# Side-chain swaps in a minibinder against acyl carrier protein

The target is a bacterial acyl carrier protein.

Target sequence: MERVFEIIEEQLHLSGMELSEDMSLKDDLGADSIDLVELVMALEDEYGIEMQYEELEKRVKTVGDVIEYLSEQGADV

Starting binder sequence: SDMATLRYADGYIDKIAPLLAAMKASGKFPLVDDYIGYWQMLAGDVDYYVRNTRGTREGSKALRKAARKLEVLYLMLLIAYRAAQ

The predicted pose of the binder on its target:
């Protein structure tokens, strides 16, 4: 969980911000499509998984949704 | 193989171009010029592999990353474009 927060902070350039699971990546944290591509890549590299973007786009809006998705894929979050 | 990955990356480079053109023509995507720049950067990464890093482990890894980024970019833009119609 802490590692996922660090990756999100790094990729979205949010140093100094206290993240919470209910924050929206787009609406609260300002992620655009480029940020999301880079975030997907960073998470895939960290956890050794392949993320399915169509499923992510439908199901994942918040930081907590990212953590839940990673857990369902077998990542040790 | 690197050749298969290169064909895959080239395929997405080519598929993204008309999508970006349509998005720009629509006027509905204020960040479209940023997306064009990112697409150009990724195409440059593939070209850098072809020109400089073929046959290296590091080059193969960078090529696979660029190819995956191109795939994800295409899907994100396609979904965003369809949702705006």
């Amino acid at each position: 969980m802490e590692r996922v927060f660090e990756i999100i902070e790094e990729q979205l350039h949010l140093s100094g911000m206290e993240l919470s699971e209910d924050m929206s990546l787009k609406d609260d944290l300002g992620a655009d499509s480029i940020d999301l591509v880079e975030l997907v890549m960073a998470l895939e590299d960290e956890y050794g998984i392949e993320m399915q973007y169509e499923e992510l786009e439908k199901r994942v809006k918040t930081v907590g949704d990212v953590i839940e998705y990673l857990s369902e894929q077998g990542a040790d979050v | 193989s690197d050749m298969a990955t290169l064909r895959y990356a080239d395929g997405y480079i080519d598929k993204i171009a008309p999508l970006l053109a349509a998005m720009k023509a629509s006027g509905k995507f204020p960040l479209v010029d940023d997306y064009i720049g990112y697409w150009q950067m990724l195409a440059g990464d593939v070209d850098y592999y072809v020109r400089n890093t073929r046959g290296t482990r590091e080059g193969s890894k960078a090529l696979r990353k660029a190819a995956r980024k191109l795939e994800v970019l295409y899907l994100m833009l396609l979904i965003a474009y369809r949702a705006a119609q």

All structures here are computer models, and every effect on binding is predicted from them rather than measured.

## Where binder helices 2 and 3 meet the target

Q: Is the R68Y design predicted to strengthen or weaken binding to the target?

A: It is predicted to weaken it greatly, so the starting sequence remains the incumbent, the best design so far. Binder Arg68, on helix 3, rests against target Met41, forms salt bridges with Glu44 and Glu50, and hydrogen-bonds to the backbone of Met51. With tyrosine, the complex cannot be modelled reliably. A neutral ring probably cannot replace a long, positive side chain in this acidic patch.

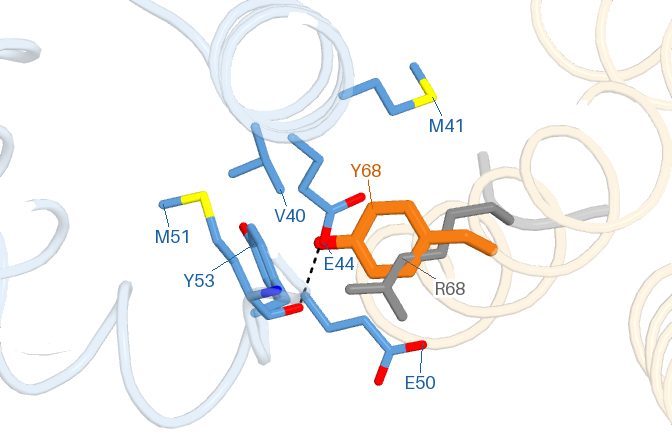
R68Y beside target Met41, Glu44, Glu50 and Met51, with the old side chain gray, the new one orange and target residues blue. Only one of the repeated predictions is pictured each time, with dashes for its possible hydrogen bonds; the text goes by what most predictions agree on, which may be fewer bonds.

Q: Does Y38V damage or improve predicted binding?

A: Predicted binding suffers badly. Binder Tyr38, on helix 2, lies against target Ile34, Val37 and Glu38, and hydrogen-bonds to that glutamate. The valine design has no dependable docked position. Valine is hydrophobic, but it lacks the hydroxyl and is likely too short to cover the same surface.

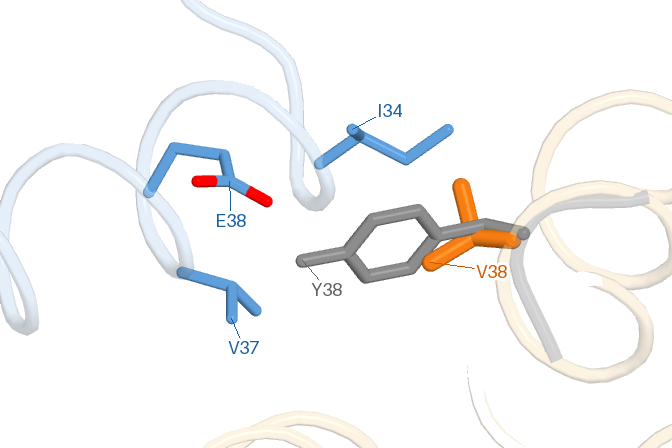
Y38V laid onto the earlier design's pose, with target Ile34, Val37 and Glu38.

Q: Is K69A a gain or a loss for modelled binding?

A: Seemingly a loss. On helix 3, binder Lys69 touches target Val37 and Met41 while forming a salt bridge with Glu38. Alanine leaves the binding geometry uncertain, plausibly because it removes both the hydrocarbon stem that suits the nonpolar residues and the charged tip that suits the acid.

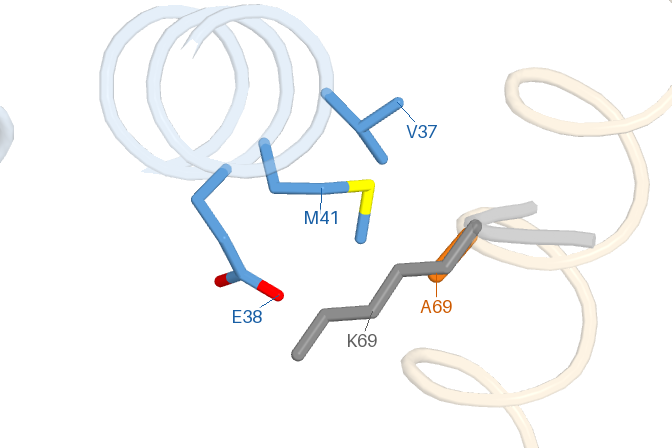
K69A with target Val37, Glu38 and Met41.

Q: Is the Y38W design expected to bind better or worse than the incumbent?

A: Far worse; predicted binding drops sharply. No trustworthy arrangement replaces the one in which binder Tyr38 meets target Ile34, Val37 and Glu38. Tryptophan is also aromatic, but its ring system is larger and its hydrogen-bond donor sits elsewhere, which suggests that aromatic character alone is insufficient.

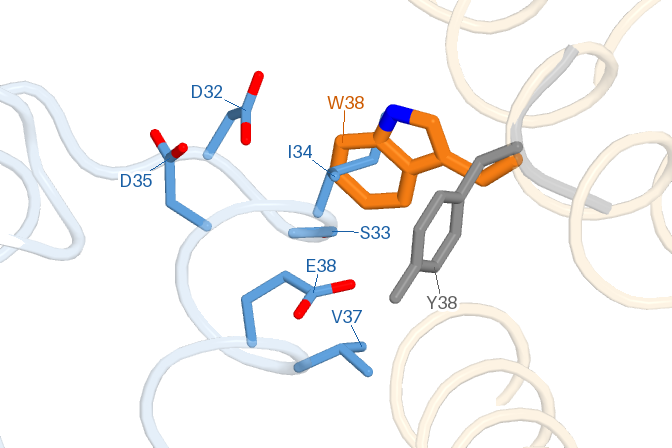
Y38W superimposed on the earlier design's pose, near target Ser33, Ile34, Val37 and Glu38.

Q: How would you characterise the impact of L73K on the bound state?

A: The bound state is predicted to be strongly destabilised. Binder Leu73, on helix 3, makes a hydrophobic contact with target Val37, whereas the lysine design cannot be placed with confidence. Burying a charge beside that valine would probably cost favorable interactions with water and return little.

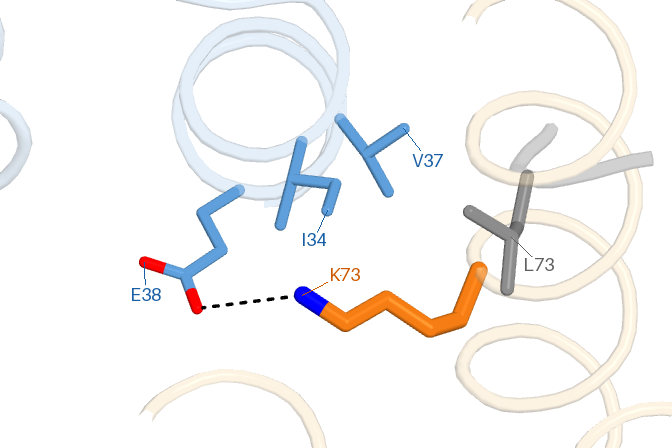
L73K with target Ile34, Val37 and Glu38.

Q: Is M76R predicted to strengthen or weaken binding?

A: It is predicted to weaken it. Binder Met76, also on helix 3, fits among target Ser33, Leu36, Val37 and Tyr53. How the arginine design would sit is unclear. Both side chains are long and flexible, so the likely difficulty is a bulky charged group in largely nonpolar surroundings.

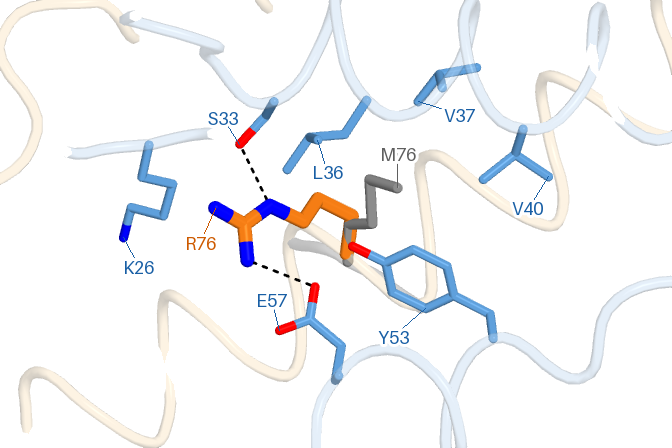
M76R among target residues including Ser33, Leu36, Val37 and Tyr53.

## Helix 1, behind the contact surface

Q: Does I16L damage or improve predicted binding?

A: Predicted binding improves, and this design becomes the incumbent, carrying Leu16 forward. Binder position 16 lies on helix 1, where neither isoleucine nor leucine keeps a consistent contact with the target. The contacts therefore do not explain the gain. Leucine generally favors helices more than isoleucine does, so an effect on the binder's own fold is possible.

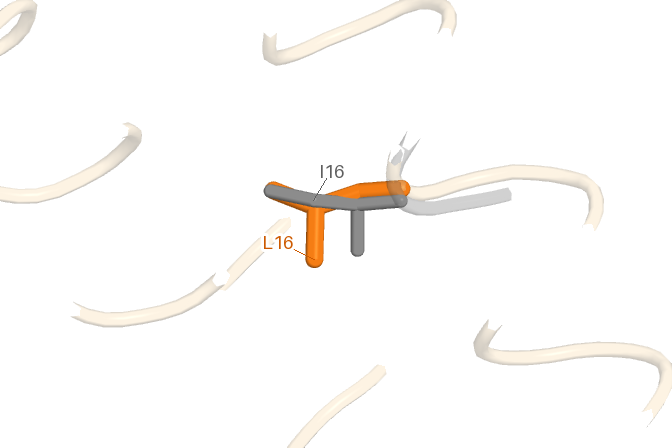
I16L in the binder, with no target residue close enough to be drawn.

## Around the target helix bearing Val37 and Met41

Q: Is M76K a gain or a loss for modelled binding?

A: Seemingly a large loss against the new incumbent. Binder Met76 offers an uncharged chain to target Leu36, Val37 and Tyr53, and lysine yields no convincing complex. Together with the arginine result, this suggests that the site tolerates positive charge poorly, even on a slender side chain.

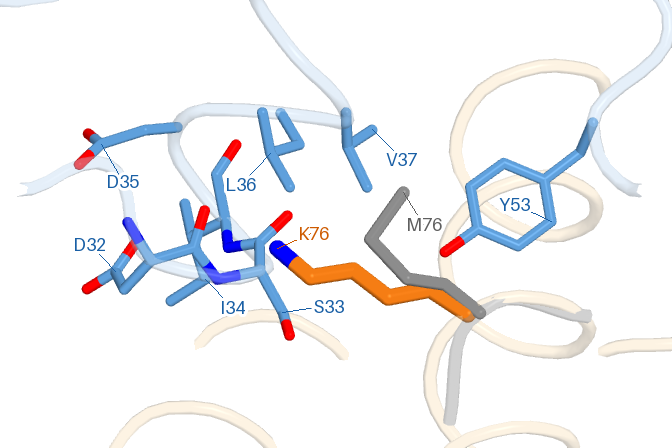
M76K laid onto the earlier design's pose, near target Ser33, Leu36, Val37 and Tyr53.

Q: Is the K69R design expected to bind better or worse than the incumbent?

A: Worse; predicted binding drops. Binder Arg69 touches target Val37 and Met41 and pairs with Glu38, just as lysine does, so the contacts leave the difference unexplained. Arginine's broader tip may fit less comfortably. Keeping the charge and the partners does not guarantee an equivalent design.

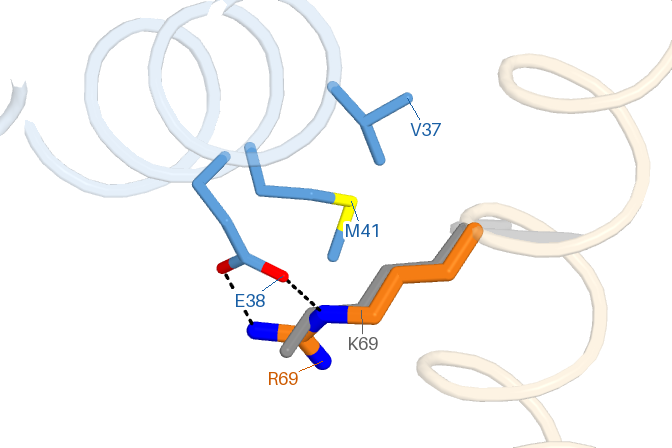
K69R with target Val37, Glu38 and Met41.

Q: What is the impact of Y38L on the bound state?

A: The modelled bound state is greatly destabilised. In the incumbent, binder Tyr38 covers target Ile34 and Val37 and hydrogen-bonds to Glu38. With leucine, the docking is unresolved. Leucine could in principle suit the nonpolar neighbours, so the flat ring, the hydroxyl or both appear to matter.

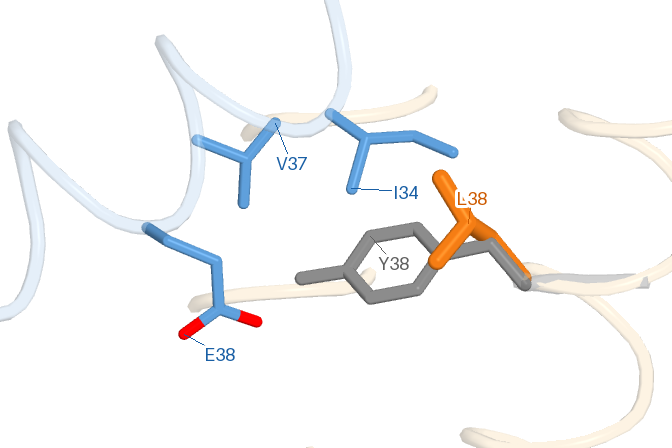
Y38L overlaid on the earlier design's pose, with target Ile34, Val37 and Glu38.

Q: Is R68K predicted to strengthen or weaken binding?

A: It is predicted to weaken it. Binder Lys68 retains the incumbent's contact with target Met41 and its salt bridge with Glu44, but loses the hydrogen bond to the Met51 backbone. Elsewhere, binder Val72 now touches target Tyr53 and binder Leu75 touches target Glu54, without making up the difference. Positive charge seems to do part of the job, with arginine's longer reach and extra donors supplying the rest.

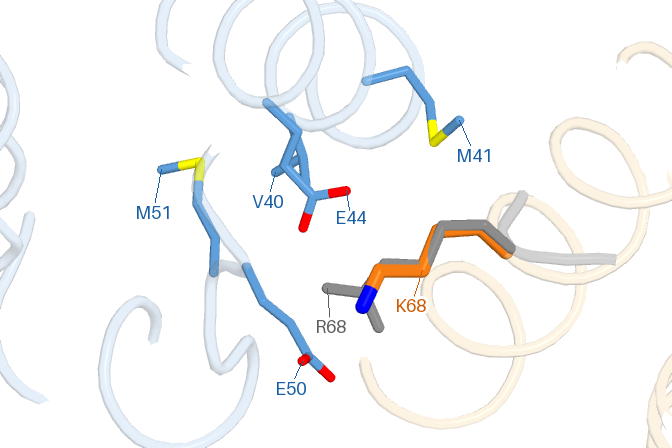
R68K beside target Met41, Glu44, Glu50 and Met51.

Q: Does R68G damage or improve predicted binding?

A: Predicted binding suffers severely. Glycine removes the whole side chain through which binder Arg68 reaches target Met41, Glu44 and Met51, and no reliable bound structure emerges. Its flexible backbone may also loosen helix 3, although this design cannot separate the two effects.

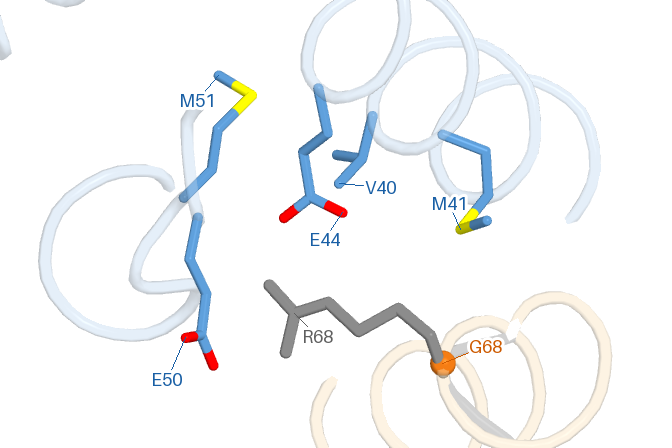
R68G laid onto the earlier design's pose, near target Met41, Glu44, Glu50 and Met51.

Q: Is D34I a gain or a loss for modelled binding?

A: Seemingly a loss. Binder Asp34, on helix 2, only grazes the target's Ile34, and isoleucine in its place does no more. Farther away, the salt bridge between binder Lys65 and target Asp45 disappears. That may contribute, but the local contacts offer no clear cause, and the added hydrophobic surface finds no substantial partner.

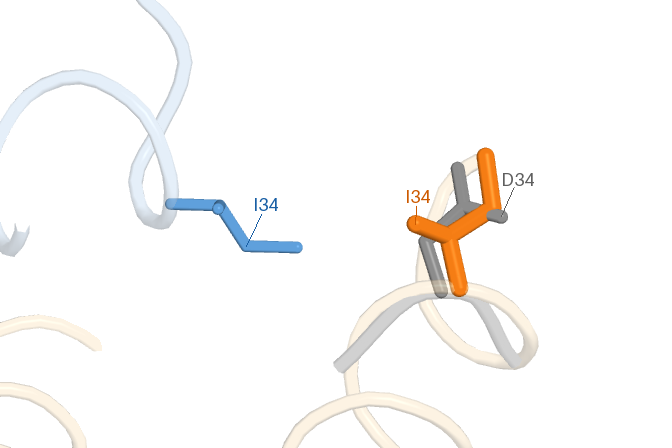
The binder swap D34I beside the target's Ile34.

Q: Is the Y38A design expected to bind better or worse than the incumbent?

A: Much worse; predicted binding falls steeply. The alanine design has no well-defined placement on the target. A methyl group at binder position 38 presumably leaves target Ile34 and Val37 poorly covered, and it cannot reproduce tyrosine's hydrogen bond to target Glu38.

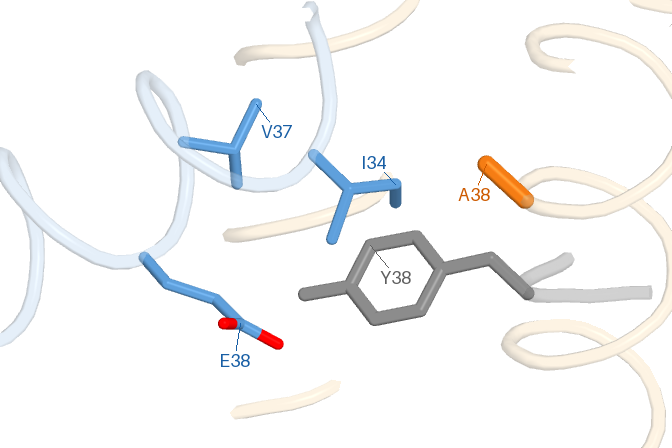
Y38A with target Ile34, Val37 and Glu38.

Q: How would you characterise the impact of Y38R on the bound state?

A: It is heavily destabilised in the prediction. Arginine might look like a natural partner for target Glu38, yet the resulting complex is too uncertain to interpret. Like the other replacements for binder Tyr38, it probably fails to combine a close fit over target Ile34 and Val37 with a well-placed hydrogen bond.

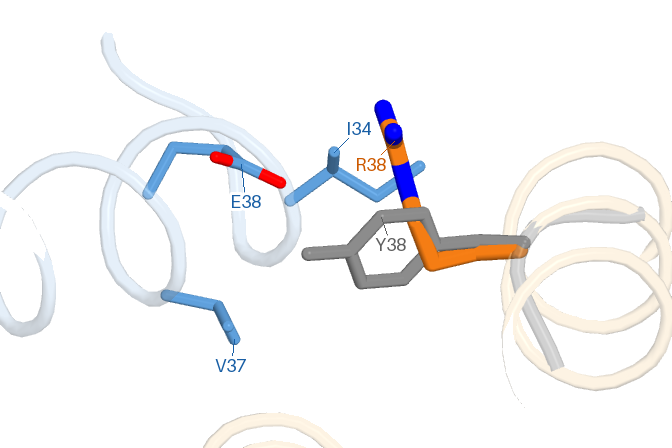
Y38R superimposed on the earlier design's pose, with target Ile34, Val37 and Glu38.

## Along binder helix 3, facing target Val40, Glu44 and Tyr53

Q: Is V72L predicted to strengthen or weaken binding?

A: It is predicted to strengthen it, and Leu72 joins Leu16 in the incumbent. Binder Val72 touches target Val37; leucine keeps that contact and extends to Val40. Neighbouring binder Leu73 meanwhile loses its contact with target Val37. The longer nonpolar side chain seems to fill this hydrophobic stretch well enough to outweigh that loss.

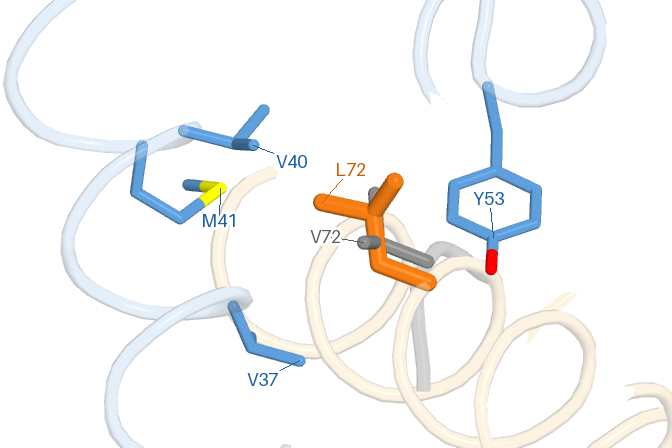
V72L with target Val37, Val40, Met41 and Tyr53.

Q: Does I79T damage or improve predicted binding?

A: Predicted binding improves, so the incumbent takes on Thr79 as well. Binder Ile79 leans against target Tyr53 and Glu57. Threonine stays in contact with Glu57 and forms a hydrogen bond to Tyr53, while the backbone of binder Leu75 also gains a hydrogen bond to that tyrosine. A smaller, polar side chain may let the tyrosine settle where its hydroxyl finds partners.

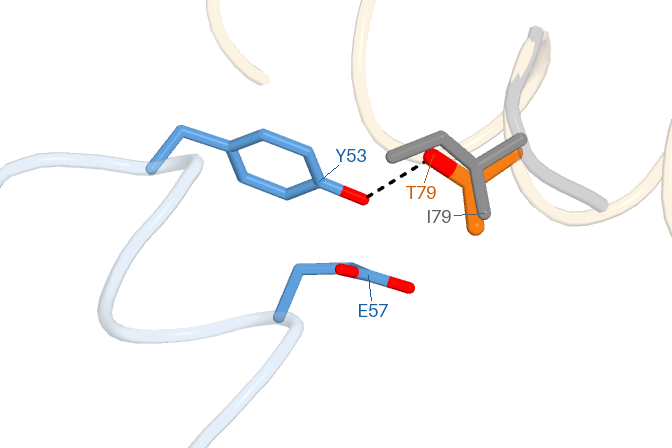
I79T with target Tyr53 and Glu57.

Q: With Leu16, Leu72 and Thr79 in the binder, is R68Y a gain or a loss for modelled binding?

A: Seemingly a large loss, and the incumbent stands. Binder Arg68 still meets target Met41, pairs with Glu44 and hydrogen-bonds to the Met51 backbone, while tyrosine again leaves the docking in doubt. The swaps elsewhere apparently do not relieve the dependence on this arginine.

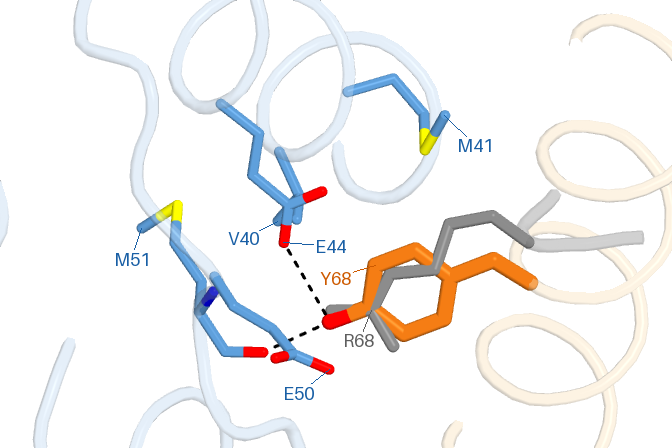
R68Y beside target Val40, Met41, Glu44, Glu50 and Met51.

## The whole interface

The best design overall combines I16L, V72L and I79T. It is predicted to bind far better than the start, and its interface is modelled with confidence.

Final binder sequence: SDMATLRYADGYIDKLAPLLAAMKASGKFPLVDDYIGYWQMLAGDVDYYVRNTRGTREGSKALRKAARKLELLYLMLLTAYRAAQ

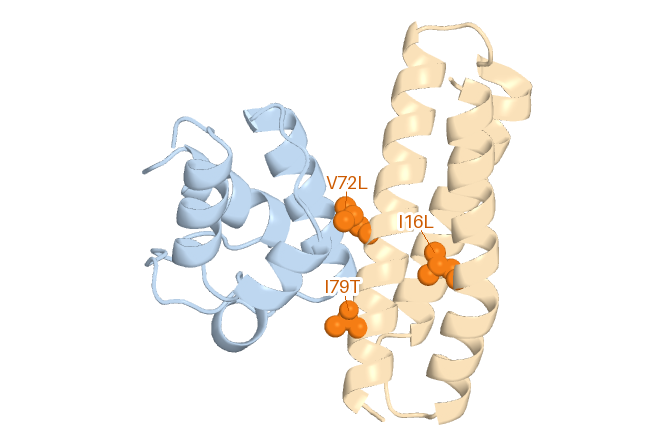
The final complex, with the target pale blue, the binder pale orange and the side chains that differ from the start as orange spheres.

The predictions favor a hydrophobic centre around target Val37, bordered by precisely placed polar groups. In that centre they prefer leucine to valine at binder position 72, where it reaches target Val40, and keep methionine at 76 against target Leu36, Val37 and Tyr53. At binder position 38 they strongly favor tyrosine, which covers target Ile34 and Val37 while hydrogen-bonding to Glu38.

Opposite the target's acids, the preferred positive residue depends on the site: arginine at binder position 68 for target Glu44 and the Met51 backbone, and lysine at 69 for target Glu38. At binder position 79, a small hydroxyl-bearing threonine suits target Tyr53. Binder Leu31, Tyr35, Lys65 and Leu75 also contact the target, but their alternatives are untested, and Leu16 is favored without steady contact.

The predictions argue against replacing binder Tyr38 with an aliphatic, larger aromatic or positive residue, removing or interchanging the charged side chains at 68 and 69, putting positive charge at 73 or 76, and placing isoleucine at the peripheral position 34.